Antibody Fv variants against ClpS

The starting design was an antibody Fv modelled against a helical surface of bacterial ClpS, the adapter protein of the ATP-dependent Clp protease, and it sat there mainly on its heavy-chain loops. All structures and binding effects described here were inferred by computation rather than observed in an experiment.

Target sequence: MTQTRQTRVPFTAGISAGPQTTYRPLETEEASEQAVSDEPPMYRVLLLNDDFTPMDFVVQILMQLFGMTFDQANAVMLEVHHYGRGVCGEFTREIAETRVSQVNQIAREHEYPLMCVMERAD

Starting design: VH: EVQLVQSGAEVKKPGSSVKVSCKASGGNFSVSFFSWVRQAPGQGLEWMGVILVIAGNTDYAQKFQGRVTITADESTSTAYMELSSLRSEDTAVYYCARLRIYGASLVLLYWGQGTLVTVSS VL: NFMLTQPHSVSESPGKTVTISCTRSSGSIRDSYVQWYQQRPGSAPTTVIYRNDERFSGVPDRFSGSIDSSSNSASLTISGLKTEDEADYYCQSYDDSKNYHVFGGGTKLTVL

Modelled complex:
């Protein structure tokens, strides 16, 4: 493993027993076969590129809200700029929702159109 | 319009703590950064630390690390600075300031009126 | 961390122009924005210049800011000096890698 910054990406999801975990399709106990895990589903938080948000603002957001070093934040900012989107991190659903909301609110306060979104990581 | 109103002057004994408040009006308190800056008599301005309100994240100047705590209360739109283990050298006017992000910088744009804290035996 | 050095005092006559310098000790002056604050006696600081050369709301256009890479410094220039400009002036810059703010030592401007 040459990448130390990656969080756990793959899920080994399963039907819950004891503590309530995981997503539930409408037929909870008949969900497809899954490796048993007590890890909750993870969500990827993303920044989307636009033509108006300064690249340095994106770096600040990543450092302030995602705890990145300057080098980490700059790399993600370049990923956003070059590929149209960049990964800020992976989190449980509630944390991901909070981070998305925080980024978007700060961007609106500074009158930038920067968009933060989330998606299921699997 | 952005306005910052601080709590009144305080007289403290060495070894005690002080908590200064800074009530903000105008703008969106939750998505704001607040810094605290102090000024000893006849001296210059000295940065103490910053908070991003919505996330609760703080950073402190190394000189004050372990003695300063900066907090915010969204329900009252009020930022706070608490300085513990007070010494006579902590006698100063304490200012709150509201910041914005510009490029790679946090910029102090709006200042409170200041709070005199006197530490004497 | 870097330091910002200002002259302790400057003086000039009403109607004239004064320049207050702010020299950065290490790294480049271009690495982050420079702000300037005015503090009249007994009053809180107020923002005059931010982002090197932008005037804050309500600041007269006789106040201007600049930076110079060759001397690694910033300058506040006040033209058409008025007696009301008599104050202490502080420069300030930000180190984004440490989330840290640096103030200059301050300059007392006397208008004679």
């Amino acid at each position: 493993m040459t990448q130390t910054r990656q969080t756990r990406v793959p899920f080994t999801a399963g039907i819950s027993a004891g503590p309530q975990t995981t997503y539930r399709p409408l037929e909870t106990e008949e969900a497809s076969e899954q490796a048993v895990s007590d890890e909750p589903p993870m969500y990827r938080v993303l920044l989307l590129n636009d033509d108006f948000t300064p690249m340095d603002f994106v770096v600040q957001i990543l450092m302030q809200l995602f705890g990145m070093t300057f080098d980490q934040a700059n790399a993600v900012m370049l990923e956003v700029h070059h590929y149209g989107r960049g990964v800020c991190g992976e989190f449980t659903r509630e944390i991901a929702e909070t981070r998305v909301s925080q980024v978007n609110q700060i961007a609106r306060e500074h009158e930038y159109p920067l968009m933060c979104v989330m998606e299921r990581a699997d | 319009e952005v306005q910052l109103v601080q709590s009144g002057a305080e007289v403290k004994k060495p070894g005690s703590s002080v908590k200064v408040s800074c009530k903000a009006s105008g703008g969106n308190f939750s998505v704001s950064f607040f810094s605290w800056v102090r000024q000893a008599p006849g001296q210059g301005l000295e940065w103490m630390g910053v908070i991003l309100v919505i996330a609760g994240n703080t950073d402190y100047a190394q000189k004050f690390q372990g003695r300063v705590t900066i907090t915010a209360d969204e329900s009252t739109s009020t930022a706070y600075m608490e300085l513990s283990s007070l010494r006579s050298e902590d006698t100063a006017v304490y200012y709150c300031a509201r910041l914005r992000i510009y490029g790679a910088s946090l910029v102090l744009l709006y200042w409170g009126q200041g709070t005199l804290v006197t530490v004497s035996s | 961390n870097f330091m910002l050095t200002q002259p302790h005092s400057v003086s000039e006559s009403p109607g004239k122009t004064v320049t207050i310098s702010c020299t950065r000790s290490s790294g480049s002056i271009r690495d982050s924005y420079v702000q300037w604050y005015q503090q009249r006696p007994g009053s809180a600081p107020t923002t005059v210049i931010y982002r090197n050369d932008e005037r804050f709301s309500g600041v007269p256009d006789r106040f201007s800011g600049s930076i110079d890479s060759s001397s690694n410094s910033a300058s506040l220039t006040i033209s058409g000096l008025k007696t009301e400009d008599e104050a202490d002036y502080y420069c300030q810059s930000y180190d984004d890698s440490k989330n840290y703010h640096v103030f200059g030592g301050g300059t007392k401007l006397t208008v004679l």

Numbering runs sequentially along each chain, without an antibody numbering scheme. Binder residues are marked heavy or light, and all others belong to the target.

In CDR-H1, heavy V31 lay against target Q105, I106 and E109, and heavy F33 rested on target Q64. In CDR-H2, heavy L52 covered target L65 and I106, heavy I54 met target Q102, and heavy N57 hydrogen-bonded to the backbone of target Q64. CDR-H3 placed heavy R100 against target H110 and heavy A104 against target D56, while heavy I101 fitted among target F57, Q60 and H110 and made a backbone hydrogen bond to that histidine. From CDR-L3, light N99 hydrogen-bonded to target Q64. This design served as the first lead, and each trial was made from, and compared with, the current lead.

Trial 1. The computed binding call for heavy L106->I was a large loss. The leucine, in CDR-H3, had only grazed target Q64, and the isoleucine variant could not be placed on the target with confidence. So slight a contact did not explain so large an effect. Isoleucine branches closer to the backbone than leucine, and it may have disturbed the shape of the loop or its packing within the antibody. The leucine stayed.

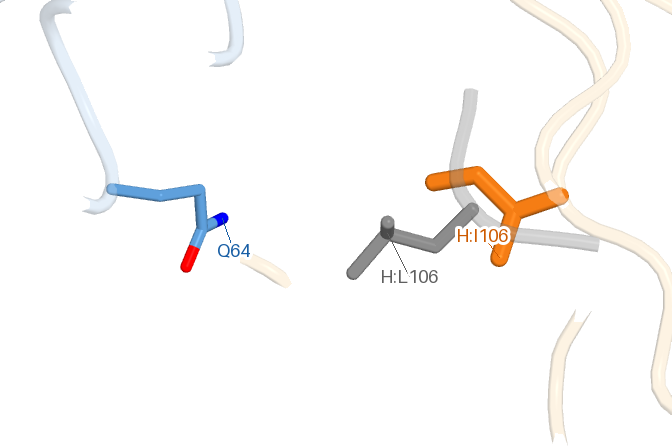
Heavy L106->I laid onto the earlier design's pose near target Q64, with the old side chain in gray, the new one in orange and the target in blue. In every panel, a dashed line is a polar contact in that particular model; the discussion ignores those that don't recur across predictions.

Trial 2. For heavy R100->W, the predicted outcome was a loss of affinity. The CDR-H3 arginine had lain against target H110, whereas the tryptophan variant gave no dependable pose from which to read contacts. An aromatic ring can stack on histidine, but a rigid indole probably could not follow the path taken by the flexible arginine. The edit also removed a positive charge near target E109, which may have added to the cost. It was not kept.

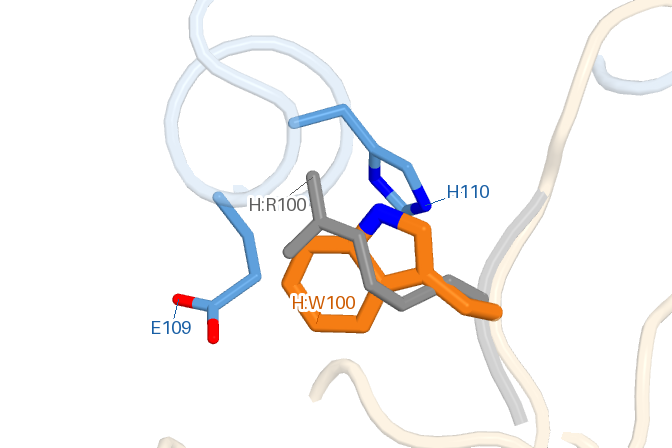
Heavy R100->W with target E109 and H110.

Trial 3. Heavy A104->L was likely an improvement in binding. The alanine in CDR-H3 had reached only target D56. Leucine kept that contact, extended to target V59 and F70, and made a hydrogen bond from its backbone to target Q60. The longer aliphatic side chain plausibly buried a hydrophobic patch that a methyl group had left uncovered. The pose also shifted, so some of the benefit may have come from the way the whole Fv settled. This variant became the current lead.

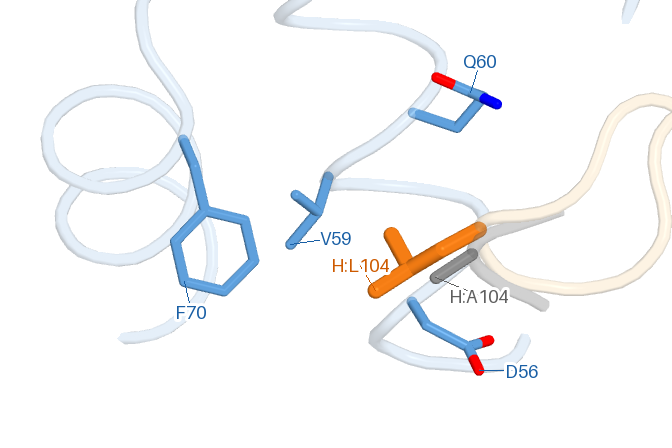
Heavy A104->L with target D56, V59, Q60 and F70.

Trial 4. The modelled binding call for heavy I101->P was a large loss. This CDR-H3 isoleucine had used both its side chain, which nestled against target F57, Q60 and H110, and its backbone, which hydrogen-bonded to target H110. With proline, no reliable bound arrangement emerged. Proline lacks an amide hydrogen, restricts the backbone and reaches less far, so it could have spoiled the packing and the hydrogen-bond geometry together. The current lead kept its isoleucine.

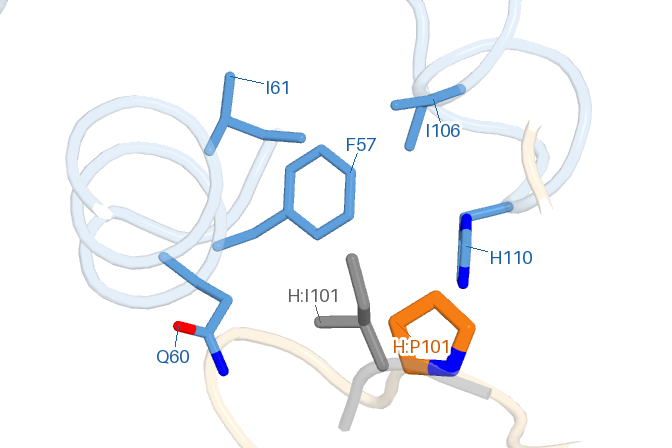
Heavy I101->P laid onto the earlier design's pose, with target F57, Q60, I61, I106 and H110.

Trial 5. For heavy N28->V, the prediction was lower affinity. The asparagine in CDR-H1 had brushed target Q105 and E109, and valine retained only a glancing contact with the glutamate. Both target side chains are polar, so an amide able to hydrogen-bond with them or with water probably suited this spot better than a hydrocarbon did. The contacts were faint in either case, which left that explanation tentative. The edit was dropped.

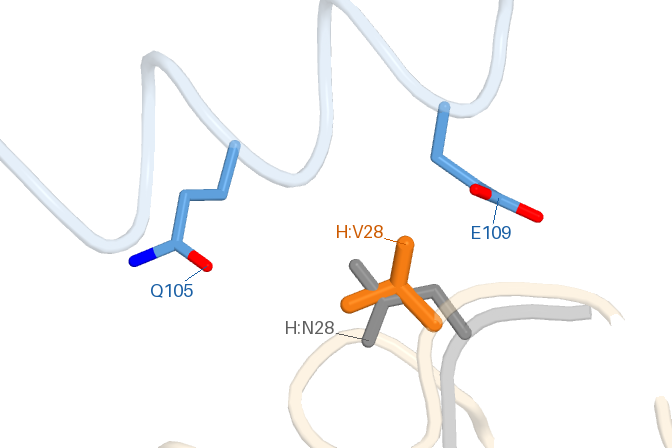
Heavy N28->V with target Q105 and E109.

Trial 6. Heavy S105->H was likely a major setback for binding. The serine, next to the leucine introduced in CDR-H3, had made only marginal contact with target Q60, and the position of the histidine variant on the target was uncertain. Little direct contact was at stake. One possible reading was that the loop needed a small residue here, and that an imidazole ring crowded either the loop itself or the facing helix. Serine was retained.

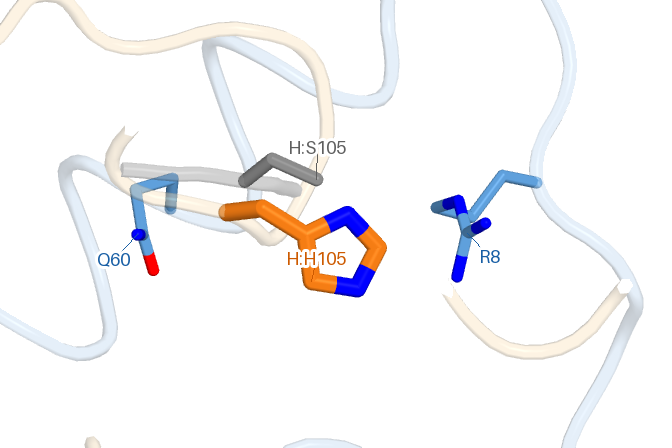
Heavy S105->H with target R8 and Q60.

Trial 7. The predicted call for light N99->H was a large loss of binding. This CDR-L3 asparagine had hydrogen-bonded to target Q64 in the starting design, although in the current lead it only skimmed that residue. The histidine variant had no trustworthy pose. Heavy F33 and heavy N57 had also been modelled against target Q64, so the space around it may have admitted a compact amide but not a ring. The current lead was unchanged.

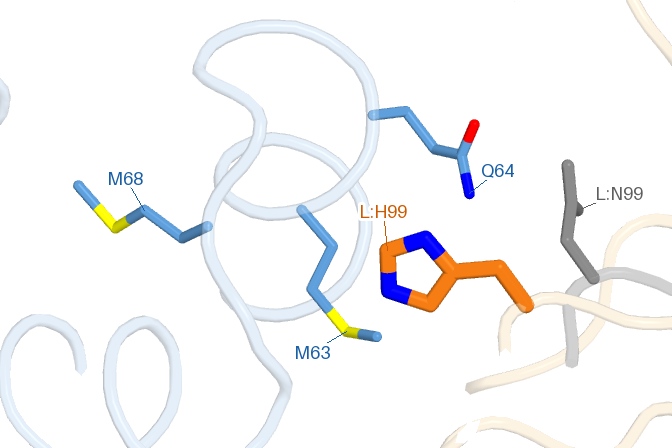
Light N99->H with target M63, Q64 and M68.

Trial 8. For heavy I54->Y, the predicted outcome was a steep fall in affinity. In the current lead, this CDR-H2 isoleucine pressed against target Q102 and Q105, and its backbone hydrogen-bonded to target Q102. Tyrosine left the complex without a well-defined pose. The backbone bond implied a close approach of loop to helix, and a long, flat phenol group was probably the wrong shape for that gap. The edit was set aside.

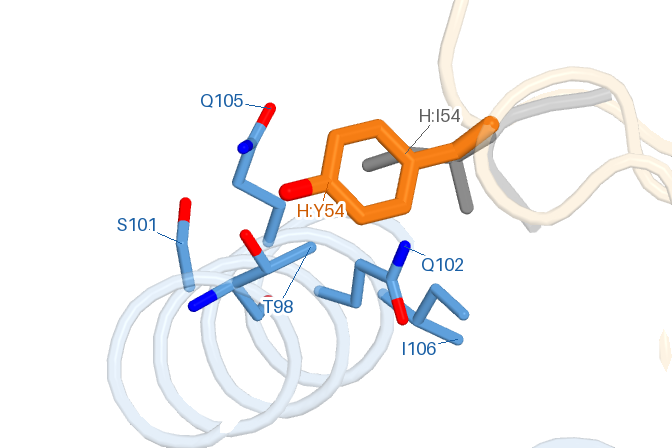
Heavy I54->Y laid onto the earlier design's pose, with target T98, S101, Q102, Q105 and I106.

Trial 9. Heavy F33->T was likely a severe setback for affinity. The CDR-H1 phenylalanine had rested on target Q64, and the threonine variant could not be positioned reliably. A phenyl ring offers a broad face for a glutamine side chain to lie along, which a small polar residue cannot supply. The ring may also have braced the neighbouring loops, though the target contacts could not show that. Phenylalanine stayed.

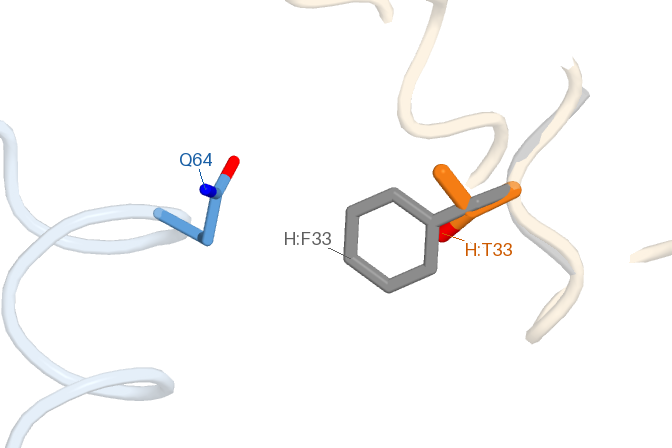
Heavy F33->T laid onto the earlier design's pose, with target Q64.

Trial 10. The computed binding call for heavy I54->V was a large loss. Valine is only one carbon smaller, yet the isoleucine's contacts with target Q102 and Q105 gave way to a complex with no convincing pose. Taken with the tyrosine result, this suggested a closely fitted site, where valine provided too little packing surface and tyrosine too much bulk. Even a chemically conservative edit was costly here, and it was not carried forward.

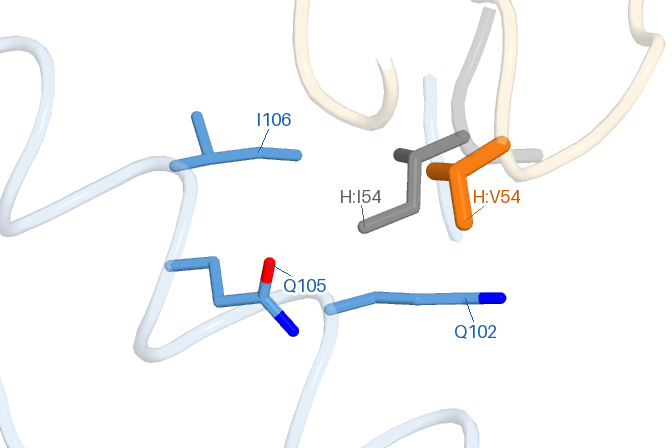
Heavy I54->V with target Q102, Q105 and I106.

Trial 11. For heavy V31->A, the predicted outcome was a gain of affinity. Alanine lay against the same target residues as valine had, Q105, I106 and E109. The difference appeared nearby in CDR-H1, where heavy N28 gained a hydrogen bond to target Q105 and another, through its backbone, to target E109. The smaller side chain probably let the loop settle against the helix without giving up its own packing. This variant became the current lead, with heavy L104 still in place.

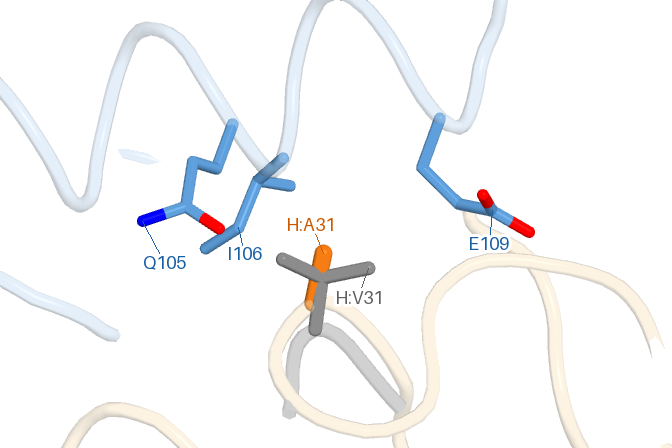
Heavy V31->A with target Q105, I106 and E109.

Trial 12. Light S97->R was likely an improvement in affinity. Neither the serine nor the arginine held a persistent contact with the target from this CDR-L3 position, so the contacts did not explain the result. The target sequence is acidic overall, and an added positive charge might have helped at a distance, but that remained conjecture. The arginine was carried into the current lead.

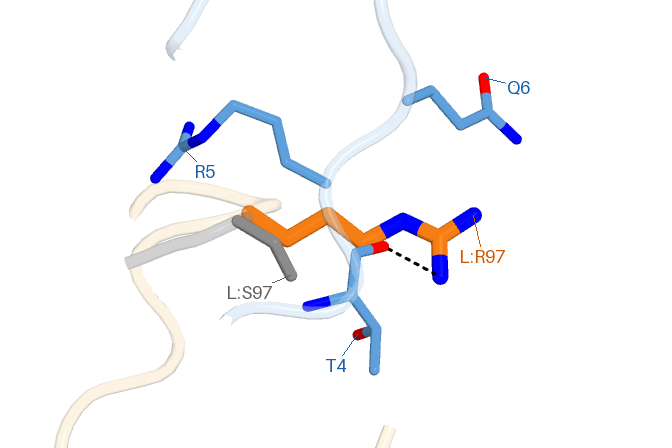
Light S97->R with target T4, R5 and Q6.

Trial 13. The modelled binding call for heavy S105->D was a loss. Aspartate touched target Q60 as lightly as serine had, but the hydrogen bond from light N99 to target Q64, present again in the current lead, disappeared. A larger, charged side chain may have unsettled the region where CDR-H3 and CDR-L3 met the target. Histidine and aspartate had now both fared worse than serine, consistent with a preference for a small neutral residue. Serine was kept.

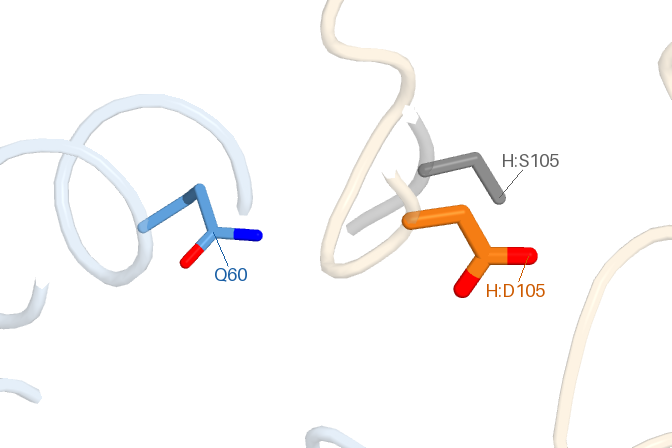
Heavy S105->D with target Q60.

Trial 14. For heavy A31->V, the prediction was a loss of affinity. The restored valine met target Q105, I106 and E109 just as alanine had, but heavy N28 lost its backbone hydrogen bond to target E109. Heavy R100 also lost its contact with target H110 and a hydrogen bond it had by then formed to the backbone of target E109. Heavy I54 regained a backbone hydrogen bond to target Q102, apparently too little to compensate. The reversal supported the idea that extra bulk at heavy position 31 held other residues away from their partners, and alanine stayed.

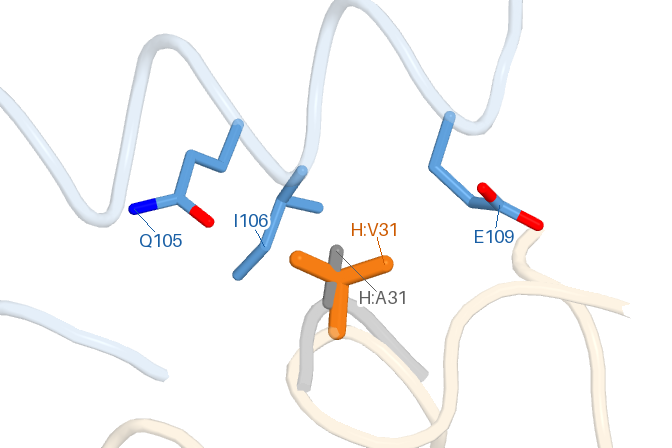
Heavy A31->V with target Q105, I106 and E109.

Trial 15. Heavy L52->F was likely a major setback for binding. The CDR-H2 leucine had bridged target L65 and I106, hydrophobic residues from separate helical stretches, and no credible pose was obtained with phenylalanine. Since the edit preserved hydrophobic character, size and shape were the more probable cause. A rigid ring may not have fitted where the branched aliphatic chain did. The leucine was retained.

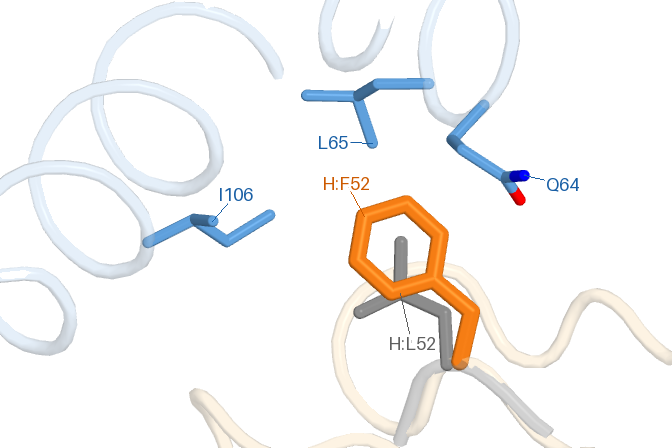
Heavy L52->F laid onto the earlier design's pose, with target Q64, L65 and I106.

Trial 16. The computed binding call for light D96->N was a gain. The CDR-L3 aspartate had made a glancing contact with target M63, and asparagine brushed both target M63 and F70. Elsewhere, heavy I54 gained its backbone hydrogen bond to target Q102. The edit removed a negative charge with little change in size, which may have eased the approach to nonpolar residues on an acidic protein, although such faint local contacts could not establish that. The edit was kept.

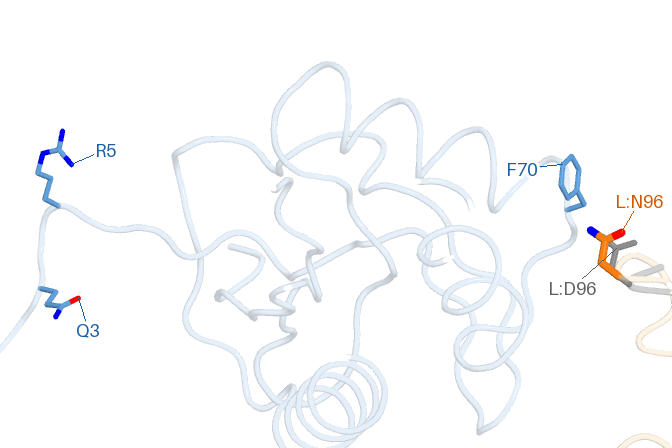
Light D96->N with target Q3, R5 and F70.

The design from trial 16 ranked highest overall. It differed from the start by heavy V31->A, heavy A104->L, light D96->N and light S97->R, and it was predicted to bind far better, with a confidently modelled interface. In that model light R97 lay against target F70, a contact it had lacked when introduced, and heavy I54 reached target I106 as well as Q102 and Q105.

Final design: VH: EVQLVQSGAEVKKPGSSVKVSCKASGGNFSASFFSWVRQAPGQGLEWMGVILVIAGNTDYAQKFQGRVTITADESTSTAYMELSSLRSEDTAVYYCARLRIYGLSLVLLYWGQGTLVTVSS VL: NFMLTQPHSVSESPGKTVTISCTRSSGSIRDSYVQWYQQRPGSAPTTVIYRNDERFSGVPDRFSGSIDSSSNSASLTISGLKTEDEADYYCQSYDNRKNYHVFGGGTKLTVL

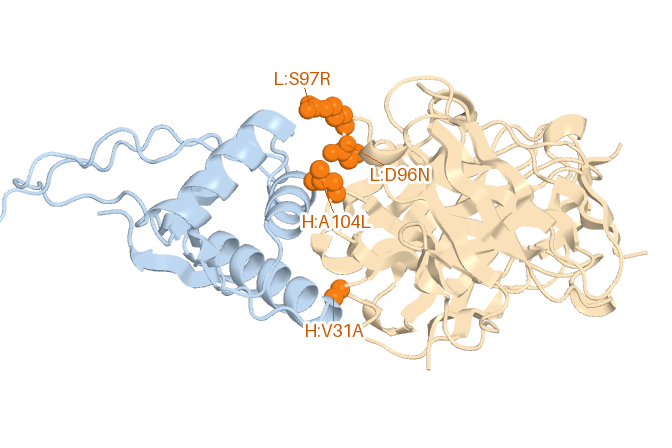
The whole final complex, with the target in pale blue, the binder in pale orange and the side chains that differ from the start as orange spheres.

Against this face of ClpS, the predictions favored closely fitted hydrophobic side chains. These were leucine at heavy 52 over target L65 and I106, isoleucine at heavy 54 beside target Q102 and Q105, isoleucine at heavy 101 against target F57, Q60 and H110, and phenylalanine at heavy 33 on target Q64. Size preferences were local. Heavy 104 did better with a leucine long enough to reach target V59 and F70, whereas heavy 31 did better with a small alanine.

Around that packing, the favored design held polar contacts from heavy N28 to target Q105 and E109, from heavy R100 to target E109 and H110, and from light N99 and the untested heavy N57 to target Q64. The predictions also preferred a neutral amide at light 96 and arginine at light 97. They argued against aromatic replacements at heavy 52, 54 and 100 or light 99, against trimming heavy 33 or 54, and against valine at heavy 28 or proline at heavy 101. They also favored leaving heavy S105 and L106 as they were, since slight contact with the target did not make those positions safe to change.